# Tuning a minibinder against a DUF4145 domain-containing protein

The target is a DUF4145 domain-containing protein from Actinomycetes.

Target sequence: MLRASRVLFADPGVAATALRATVERFLTSEGISATRPSGQFRNAHERIKEWRDTDPDRPAVADLFFAVKWLGNVGTHEDSDLTTMEVLDGARVLDEAFHRLFTGPDIDAQARTINAAKGPSRQP

Starting binder sequence: SRKRDLVELLVSLVAVALSLAAMENEDAVEKAREEFERIIRDDPDEDESETIERLAPLLTEVASLTGLPSMQPFVDAIAKAAKKD

This is the structural model for those sequences.
């Protein structure tokens, strides 16, 4: 059972930390968790690099994830001076990263299937 | 489990979107926040697909309040992945 809403923030620093946490949960969903199968820990920077290095099409999106991670790192300082607009810019970066990941490959894959079939793709 | 990982990811995204929207206008998000909390409270460990189907439209609604680009392709990808066992 999931806990009640983690925290609803009006604080830009806390919001930036939450953006980084979202990147980390995405990496977990991709099989690149904070704990390697061996039991060794890997930090967020290493996790993004490993995710990036799995596929030659990922470096541009990985740069977007790195940017979100850096904002989240700044937001953990007690004297953070992040503004609401800087956090919103980080949210736009993360949104663009996911848009690229989930729109482009589907279109490319459909085009390849049509080309392979020389016509419409049909399931059995 | 893969479906549980996807639920947690979607929960994080909704929480972030709510946080950002609340920084601009706390009153505008109150109903969405209450619905989010209800979904989380009702979330059974055994029915991740239902939880995803409830969270997806909520994320779209809240994201529109923040001026974020559409998250719909990402929501669709999560829903598609969650239909796989």
């Amino acid at each position: 059972m999931l806990r009640a809403s983690r925290v609803l923030f009006a604080d830009p620093g806390v919001a930036a930390t939450a953006l980084r946490a979202t990147v980390e949960r995405f990496l977990t969903s991709e099989g690149i968790s904070a704990t390697r199968p061996s039991g060794q820990f890997r930090n967020a920077h290493e996790r993004i690099k490993e995710w990036r290095d799995t596929d030659p099409d990922r470096p541009a999106v990985a740069d977007l994830f790195f940017a979100v991670k850096w904002l989240g790192n700044v937001g953990t300082h007690e004297d953070s001076d992040l503004t609401t607009m800087e956090v919103l810019d980080g949210a736009r970066v993360l949104d663009e990263a996911f848009h690229r990941l989930f729109t482009g490959p589907d279109i490319d894959a459909q085009a390849r299937t049509i080309n392979a079939a020389k016509g419409p793709s049909r399931q059995p | 489990s893969r479906k549980r990982d996807l639920v947690e990811l979607l929960v994080s995204l909704v929480a972030v979107a709510l946080s950002l929207a609340a920084m601009e206008n706390e009153d505008a998000v109150e109903k969405a926040r209450e619905e989010f909390e209800r979904i989380i409270r009702d979330d059974p460990d055994e029915d991740e697909s239902e939880t995803i189907e409830r969270l997806a439209p909520l994320l779209t609604e809240v994201a529109s309040l923040t001026g974020l680009p559409s998250m719909q392709p990402f929501v669709d990808a999560i829903a598609k992945a969650a239909k796989k066992d």

All structures and binding outcomes here are computer predictions, not laboratory measurements.

## 1. Glu8 to Tyr

The first mutant changed Glu8 to Tyr in the binder's first helix, and the modelled interface deteriorated relative to the starting design, our initial baseline. Glu8 had formed a salt bridge with the target's Arg25, whereas the mutant could not be placed reliably on the target. A neutral ring cannot supply that charge pairing, which may explain the loss.

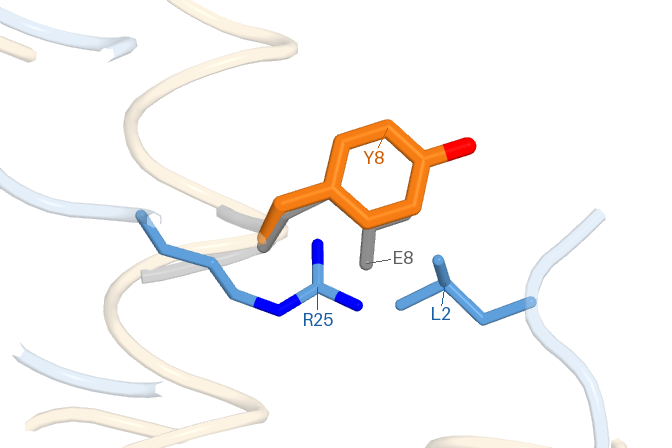
Glu8 to Tyr, overlaid on the earlier pose near target Leu2 and Arg25, with the old side chain gray, the new one orange and target residues blue. In every panel, a dashed line is a polar contact in that particular model; only those that persist from model to model count as bonds in the text.

## 2. Met23 to Arg

Changing Met23 to Arg, further along the same helix, was predicted to diminish binding. Methionine had rested against the target's Ala10, Pro12 and Thr84, and with arginine the binding position became uncertain. This largely nonpolar patch probably offers little to a charged side chain.

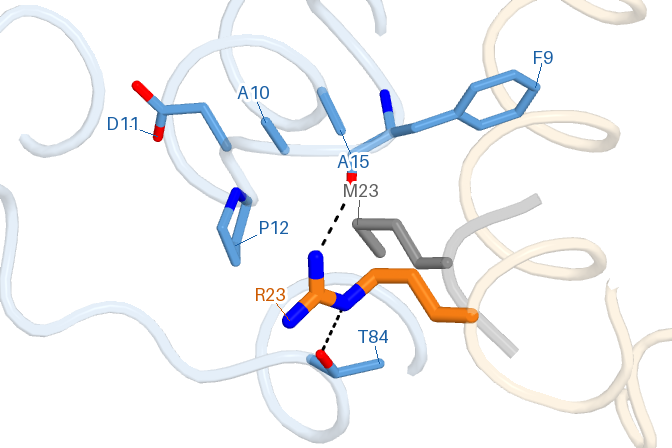
Met23 to Arg beside target Phe9, Ala10, Asp11, Pro12, Ala15 and Thr84.

## 3. Asp45 to Trp

Asp45 to Trp, in a binder loop, was expected to hurt. The aspartate had no consistent contact with the target, yet the tryptophan mutant had no dependable docking position. The contacts do not explain this.

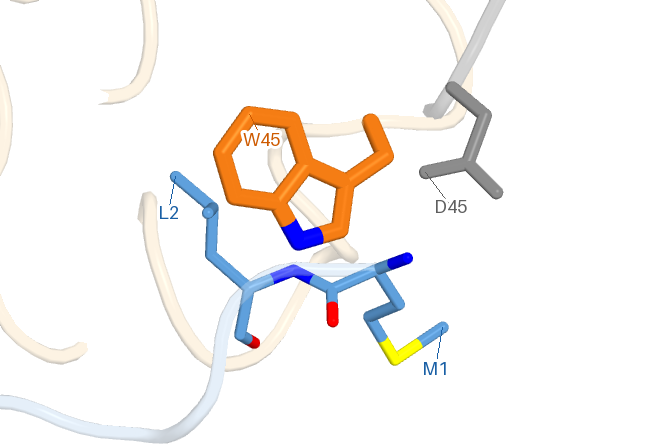
Asp45 to Trp, overlaid on the earlier pose near target Met1 and Leu2.

## 4. Asp45 to Leu

With Asp45 to Leu, the binder was less likely to bind, by the model. Its placement was again doubtful, although there had been no steady contact to lose. Both leucine and tryptophan replace a charge with a hydrophobic group, which this loop may tolerate poorly.

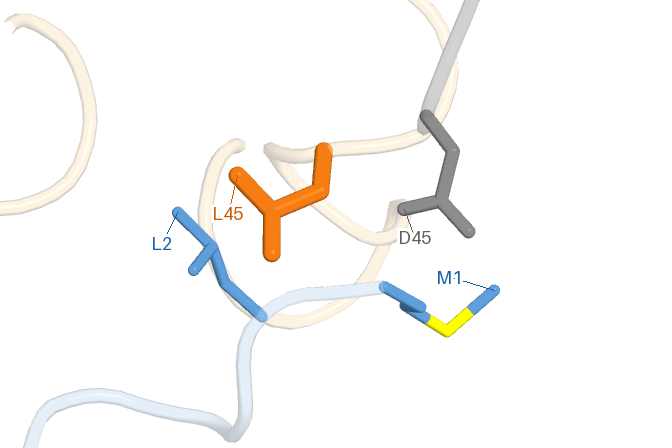
Asp45 to Leu, overlaid on the earlier pose near target Met1 and Leu2.

## 5. Val16 to Phe

Val16 to Phe, in the first helix, made the modelled interface deteriorate. Valine had nestled against the target's Ala18 and Leu19, while the mutant found no convincing fit. Since both side chains are hydrophobic, the likely problem was size or shape, with too little room for a ring.

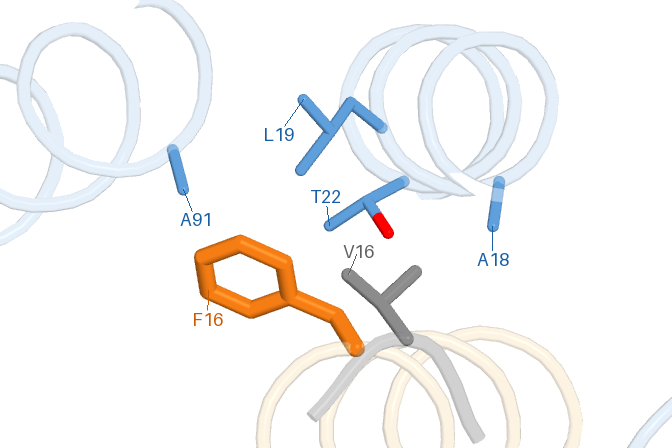
Val16 to Phe among target Ala18, Leu19, Thr22 and Ala91.

## 6. Met71 to Ala

Trimming Met71 to Ala in the binder's fourth helix was predicted to diminish binding. Methionine had lain against the target's Asp95, and without it the model was unsure where the binder belonged. Alanine may be too short to fill that space or to support the surrounding helices.

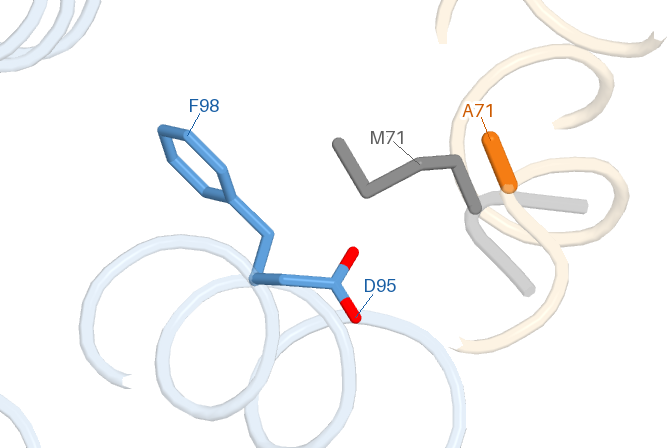
Met71 to Ala near target Asp95 and Phe98.

## 7. Arg2 to Thr

Arg2 to Thr, at the beginning of the first helix, was expected to hurt. The arginine had no persistent partner on the target in the baseline, so no broken contact accounts for the mutant's uncertain placement.

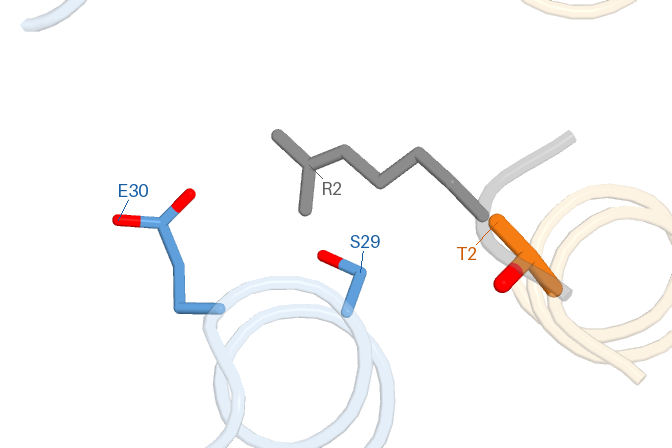
Arg2 to Thr near target Ser29 and Glu30.

## 8. Glu8 to Tyr and Leu13 to Thr

This mutant combined Glu8 to Tyr with Leu13 to Thr, and the modelled interface deteriorated. Glu8 had paired with the target's Arg25 and Leu13 had touched its Thr22 and Phe98, but the mutant could not be docked with confidence. Threonine offers less hydrophobic surface than leucine. However, Tyr8 had already been unfavorable alone, so the effect of Thr13 is unknown.

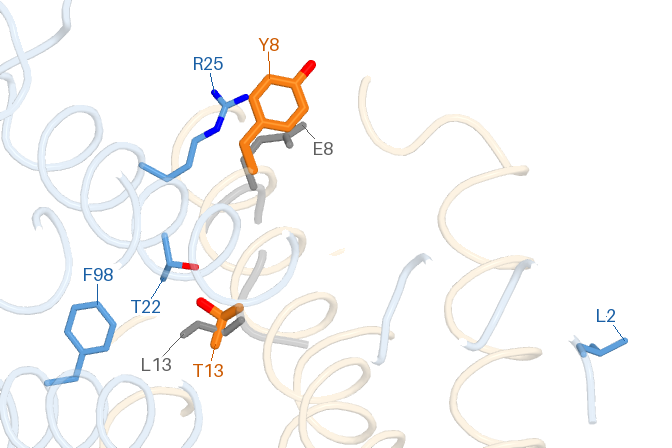
Glu8 to Tyr and Leu13 to Thr with target Leu2, Thr22, Arg25 and Phe98.

## 9. Arg2 to Ile and Ala77 to Met

Pairing Arg2 to Ile with Ala77 to Met left the binder less likely to bind, by the model. Arg2 had lacked a steady contact, while Ala77, in the fourth helix, had sat against the target's Phe102. No reliable arrangement emerged for the mutant. Methionine might crowd that ring, but either substitution could have been responsible.

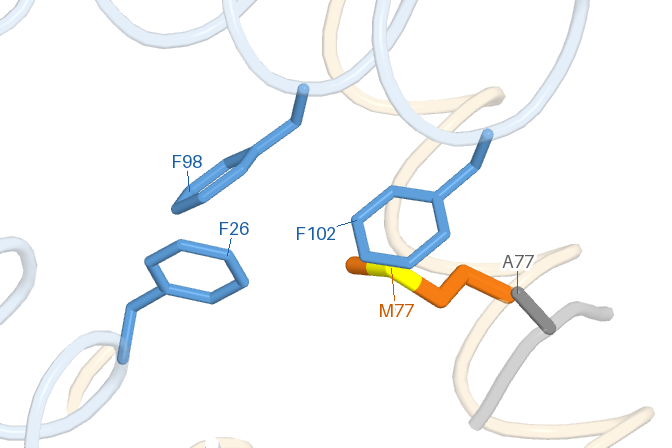
Ala77 to Met, overlaid on the earlier pose near target Phe26, Phe98 and Phe102.

## 10. Arg2 to Lys

The conservative substitution Arg2 to Lys was predicted to diminish binding. The complex again became uncertain, with no lost contact to explain why. Keeping the positive charge was not enough, so arginine's reach or hydrogen-bonding geometry may matter.

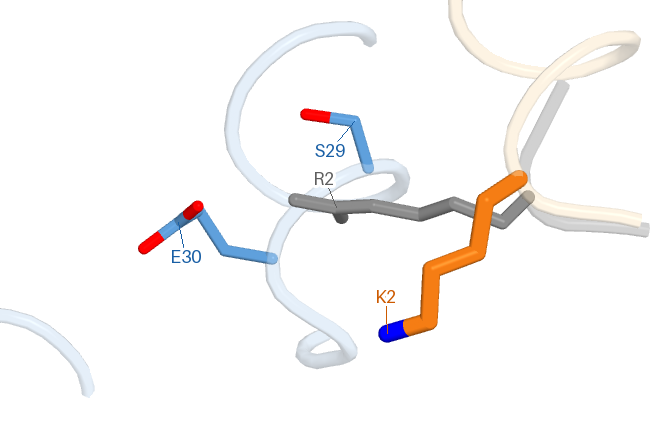
Arg2 to Lys, overlaid on the earlier pose near target Ser29 and Glu30.

## 11. Asp45 to Glu

Asp45 to Glu left the modelled interface essentially unchanged, and the starting design remained the baseline. Neither residue touched the target consistently. Set beside the tryptophan and leucine mutants, this suggests that the loop prefers an acidic, or at least polar, side chain.

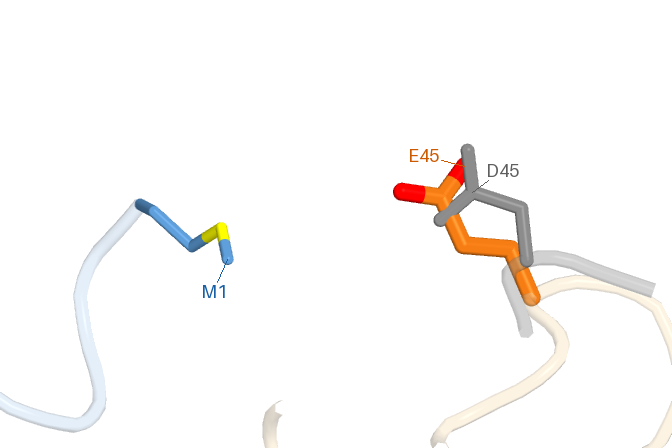
Asp45 to Glu near target Met1.

## 12. Phe74 to Val

Phe74 to Val, in the fourth helix, was predicted to boost binding, and this mutant became the baseline. Phenylalanine had leaned on the target's Phe98 and Phe102. Valine kept both contacts and also met the target's His99. A smaller side chain may have let the helix settle more comfortably against these rings.

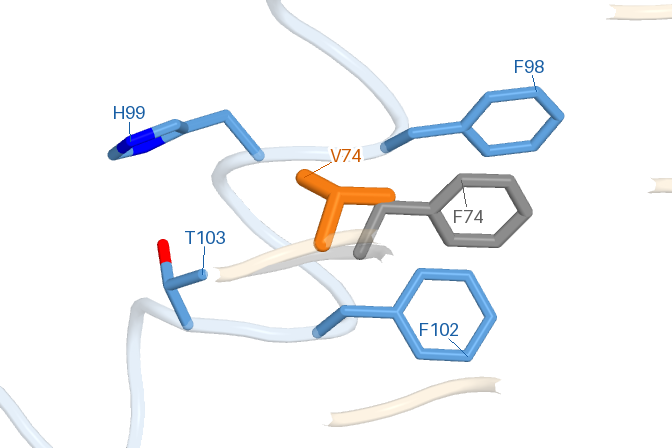
Phe74 to Val facing target Phe98, His99, Phe102 and Thr103.

## 13. Leu9 to Met

On the Val74 baseline, Leu9 to Met was expected to hurt badly. Leu9, in the first helix, had fitted against the target's Arg25, Phe26 and Phe98, whereas the mutant had no well-defined position on the target. Methionine is similarly hydrophobic but unbranched and more flexible, so this pocket seems to depend on leucine's shape.

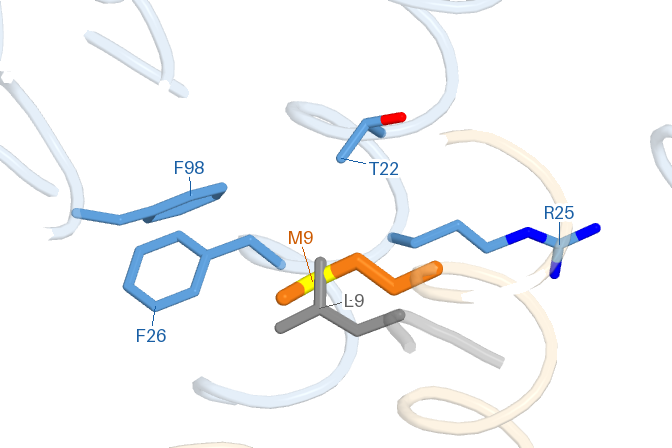
Leu9 to Met among target Thr22, Arg25, Phe26 and Phe98.

## 14. Val74 to Asn

With Val74 to Asn, the modelled interface improved greatly, giving a new baseline. Asparagine stayed against the target's Phe98 and His99 but gave up Phe102. It added hydrogen bonds to the backbone of the target's Asp95 and His99, and to the side chains of Asp95 and Thr103. Its amide can both donate and accept hydrogen bonds, which probably lets it satisfy polar groups that valine and phenylalanine could not.

Elsewhere, the binder's Ser70 gained a backbone hydrogen bond to Asp95 and a contact with His99. Binder Met23 reached target Ala15, while binder Leu20 lost touch with target Leu88.

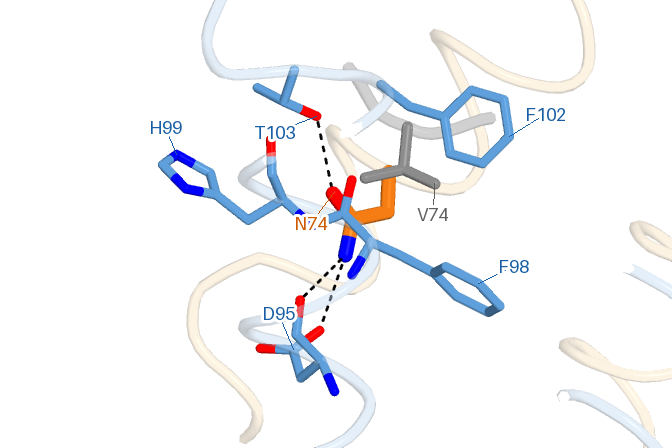
Val74 to Asn with target Asp95, Phe98, His99, Phe102 and Thr103.

## 15. Ser70 to Gly and Asn74 to Val

Ser70 to Gly, in the loop before the fourth helix, was combined with Asn74 to Val, and the pair was predicted to diminish binding. Glycine kept the backbone hydrogen bond to the target's Asp95 but lost serine's contact with His99. Valine returned to the target's Phe98 and Phe102 without asparagine's hydrogen bonds. Gains elsewhere, including binder Leu20 meeting target Leu88 again, apparently did not compensate, and the Asn74 baseline stayed.

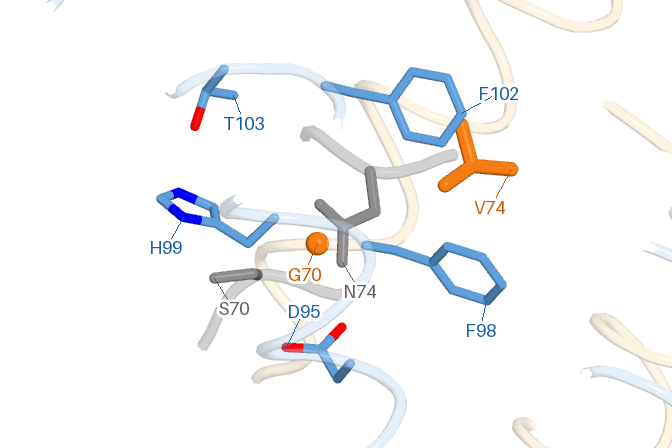
Asn74 to Val and Ser70 to Gly near target Asp95, Phe98, His99, Phe102 and Thr103.

## 16. Arg33 to Glu and Asn74 to Val

Arg33 to Glu, in the binder's second helix, together with Asn74 to Val made binding far less likely, by the model. Arginine had lain against the target's Phe9, which glutamate only grazed, and position 74 again lost its hydrogen bonds. An aromatic ring generally suits a positive neighbor better than a negative one. Still, Val74 alone had trailed Asn74 by a wide margin, so the charge reversal cannot be assigned the blame.

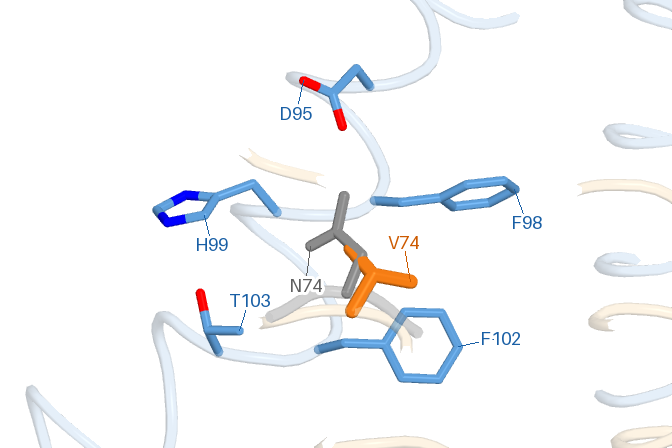
Asn74 to Val with target Asp95, Phe98, His99, Phe102 and Thr103.

## 17. Ser70 to Gly

Ser70 to Gly on its own was expected to hurt. Serine had made a backbone hydrogen bond to the target's Asp95 and touched His99, whereas glycine merely brushed Asp95. Nearby, binder Leu68 lost target Ala91, although binder Leu9 gained target Thr22. Both Gly70 mutants lacked this position's His99 contact, and glycine's flexibility may also have loosened the loop.

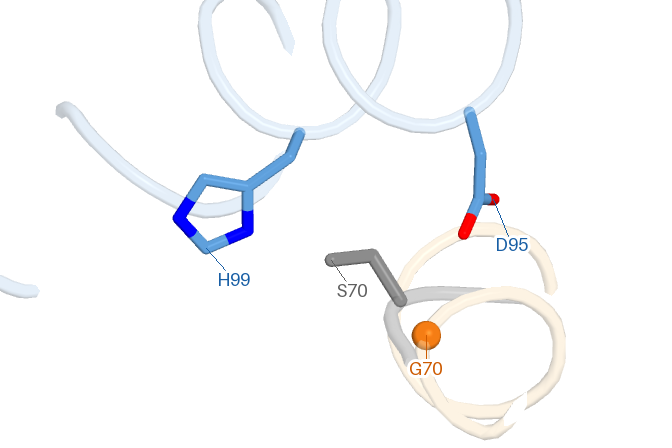
Ser70 to Gly beside target Asp95 and His99.

## 18. Glu37 to Arg

After Glu37 to Arg in the second helix, the modelled interface deteriorated sharply. Glutamate had only skimmed the target's Ser5, and arginine found no lasting partner. So faint a contact hardly explains the result. Repulsion from the target's Arg3 and Arg6 is one possibility.

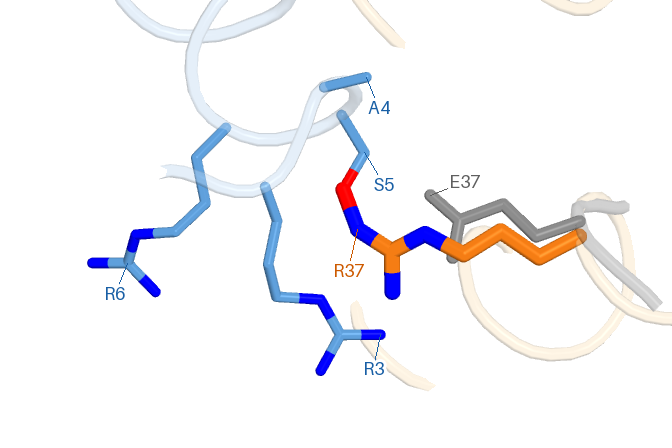
Glu37 to Arg near target Arg3, Ala4, Ser5 and Arg6.

## 19. Ala15 to Val and Pro73 to Ala

Ala15 to Val in the first helix and Pro73 to Ala in the fourth were together predicted to boost binding, and both were kept. Alanine at 15 had lightly touched the target's Phe9, and valine brushed both Phe9 and Ala18. Pro73's backbone hydrogen bond to the target's Thr103 disappeared, as did Asn74's bond to that residue, and Ala73 had no steady contact. Binder Leu9 gained target Thr22.

Valine may fill a little more space, and alanine generally suits a helix better than proline. The contacts offer no clear explanation, though, and neither substitution was tested alone.

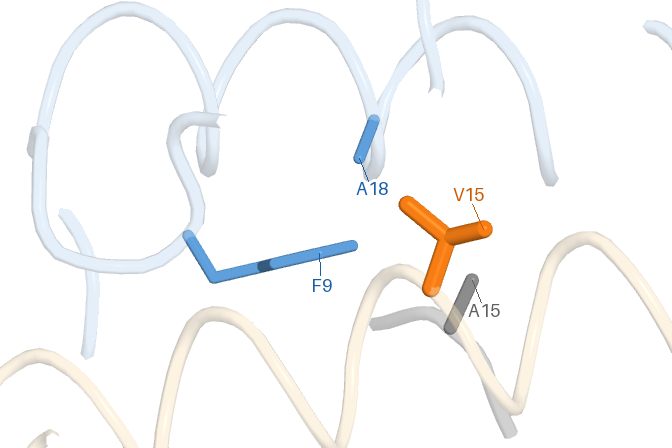
Ala15 to Val next to target Phe9 and Ala18.

## What this target wants from a binder

The best design carried Ala15 to Val, Pro73 to Ala and Phe74 to Asn. Its modelled interface was confident and greatly improved over the start.

Final binder sequence: SRKRDLVELLVSLVVVALSLAAMENEDAVEKAREEFERIIRDDPDEDESETIERLAPLLTEVASLTGLPSMQANVDAIAKAAKKD

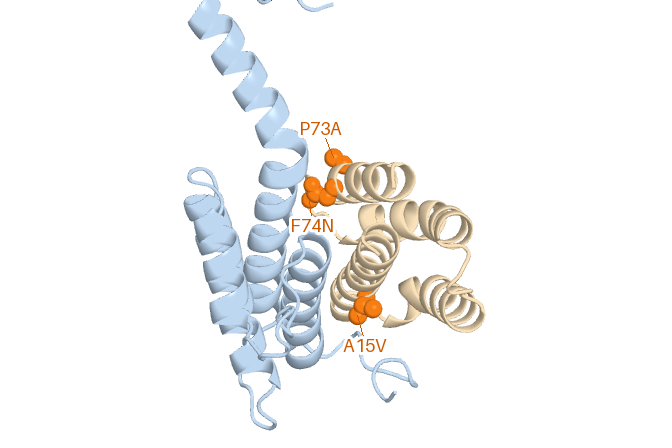
The final complex, with the target pale blue, the binder pale orange and the side chains that differ from the start as orange spheres.

The predictions favored closely fitted hydrophobic side chains along the binder's first helix. Leu9 and Leu13 met the target's Thr22 and Phe98, Val16 met its Ala18 and Leu19, and Met23 covered the patch around its Pro12. Methionine at 9, a ring at 16 and arginine at 23 were all disfavored.

Around the target's Asp95 and His99, the predictions favored small polar residues. Asn74 gave the clearest gain, and its hydrogen bonds to these residues persisted while the one to Thr103 appeared dispensable. Beside it, serine was preferred to glycine at 70, and methionine to alanine at 71.

At the edges, the model favored keeping Glu8 against the target's Arg25, and keeping Arg2, which in the final design formed a salt bridge with the target's Glu30 and a hydrogen bond to its Ser29 backbone. It disfavored arginine at binder position 37 and hydrophobic residues at 45, so even positions with little direct contact were not free to vary.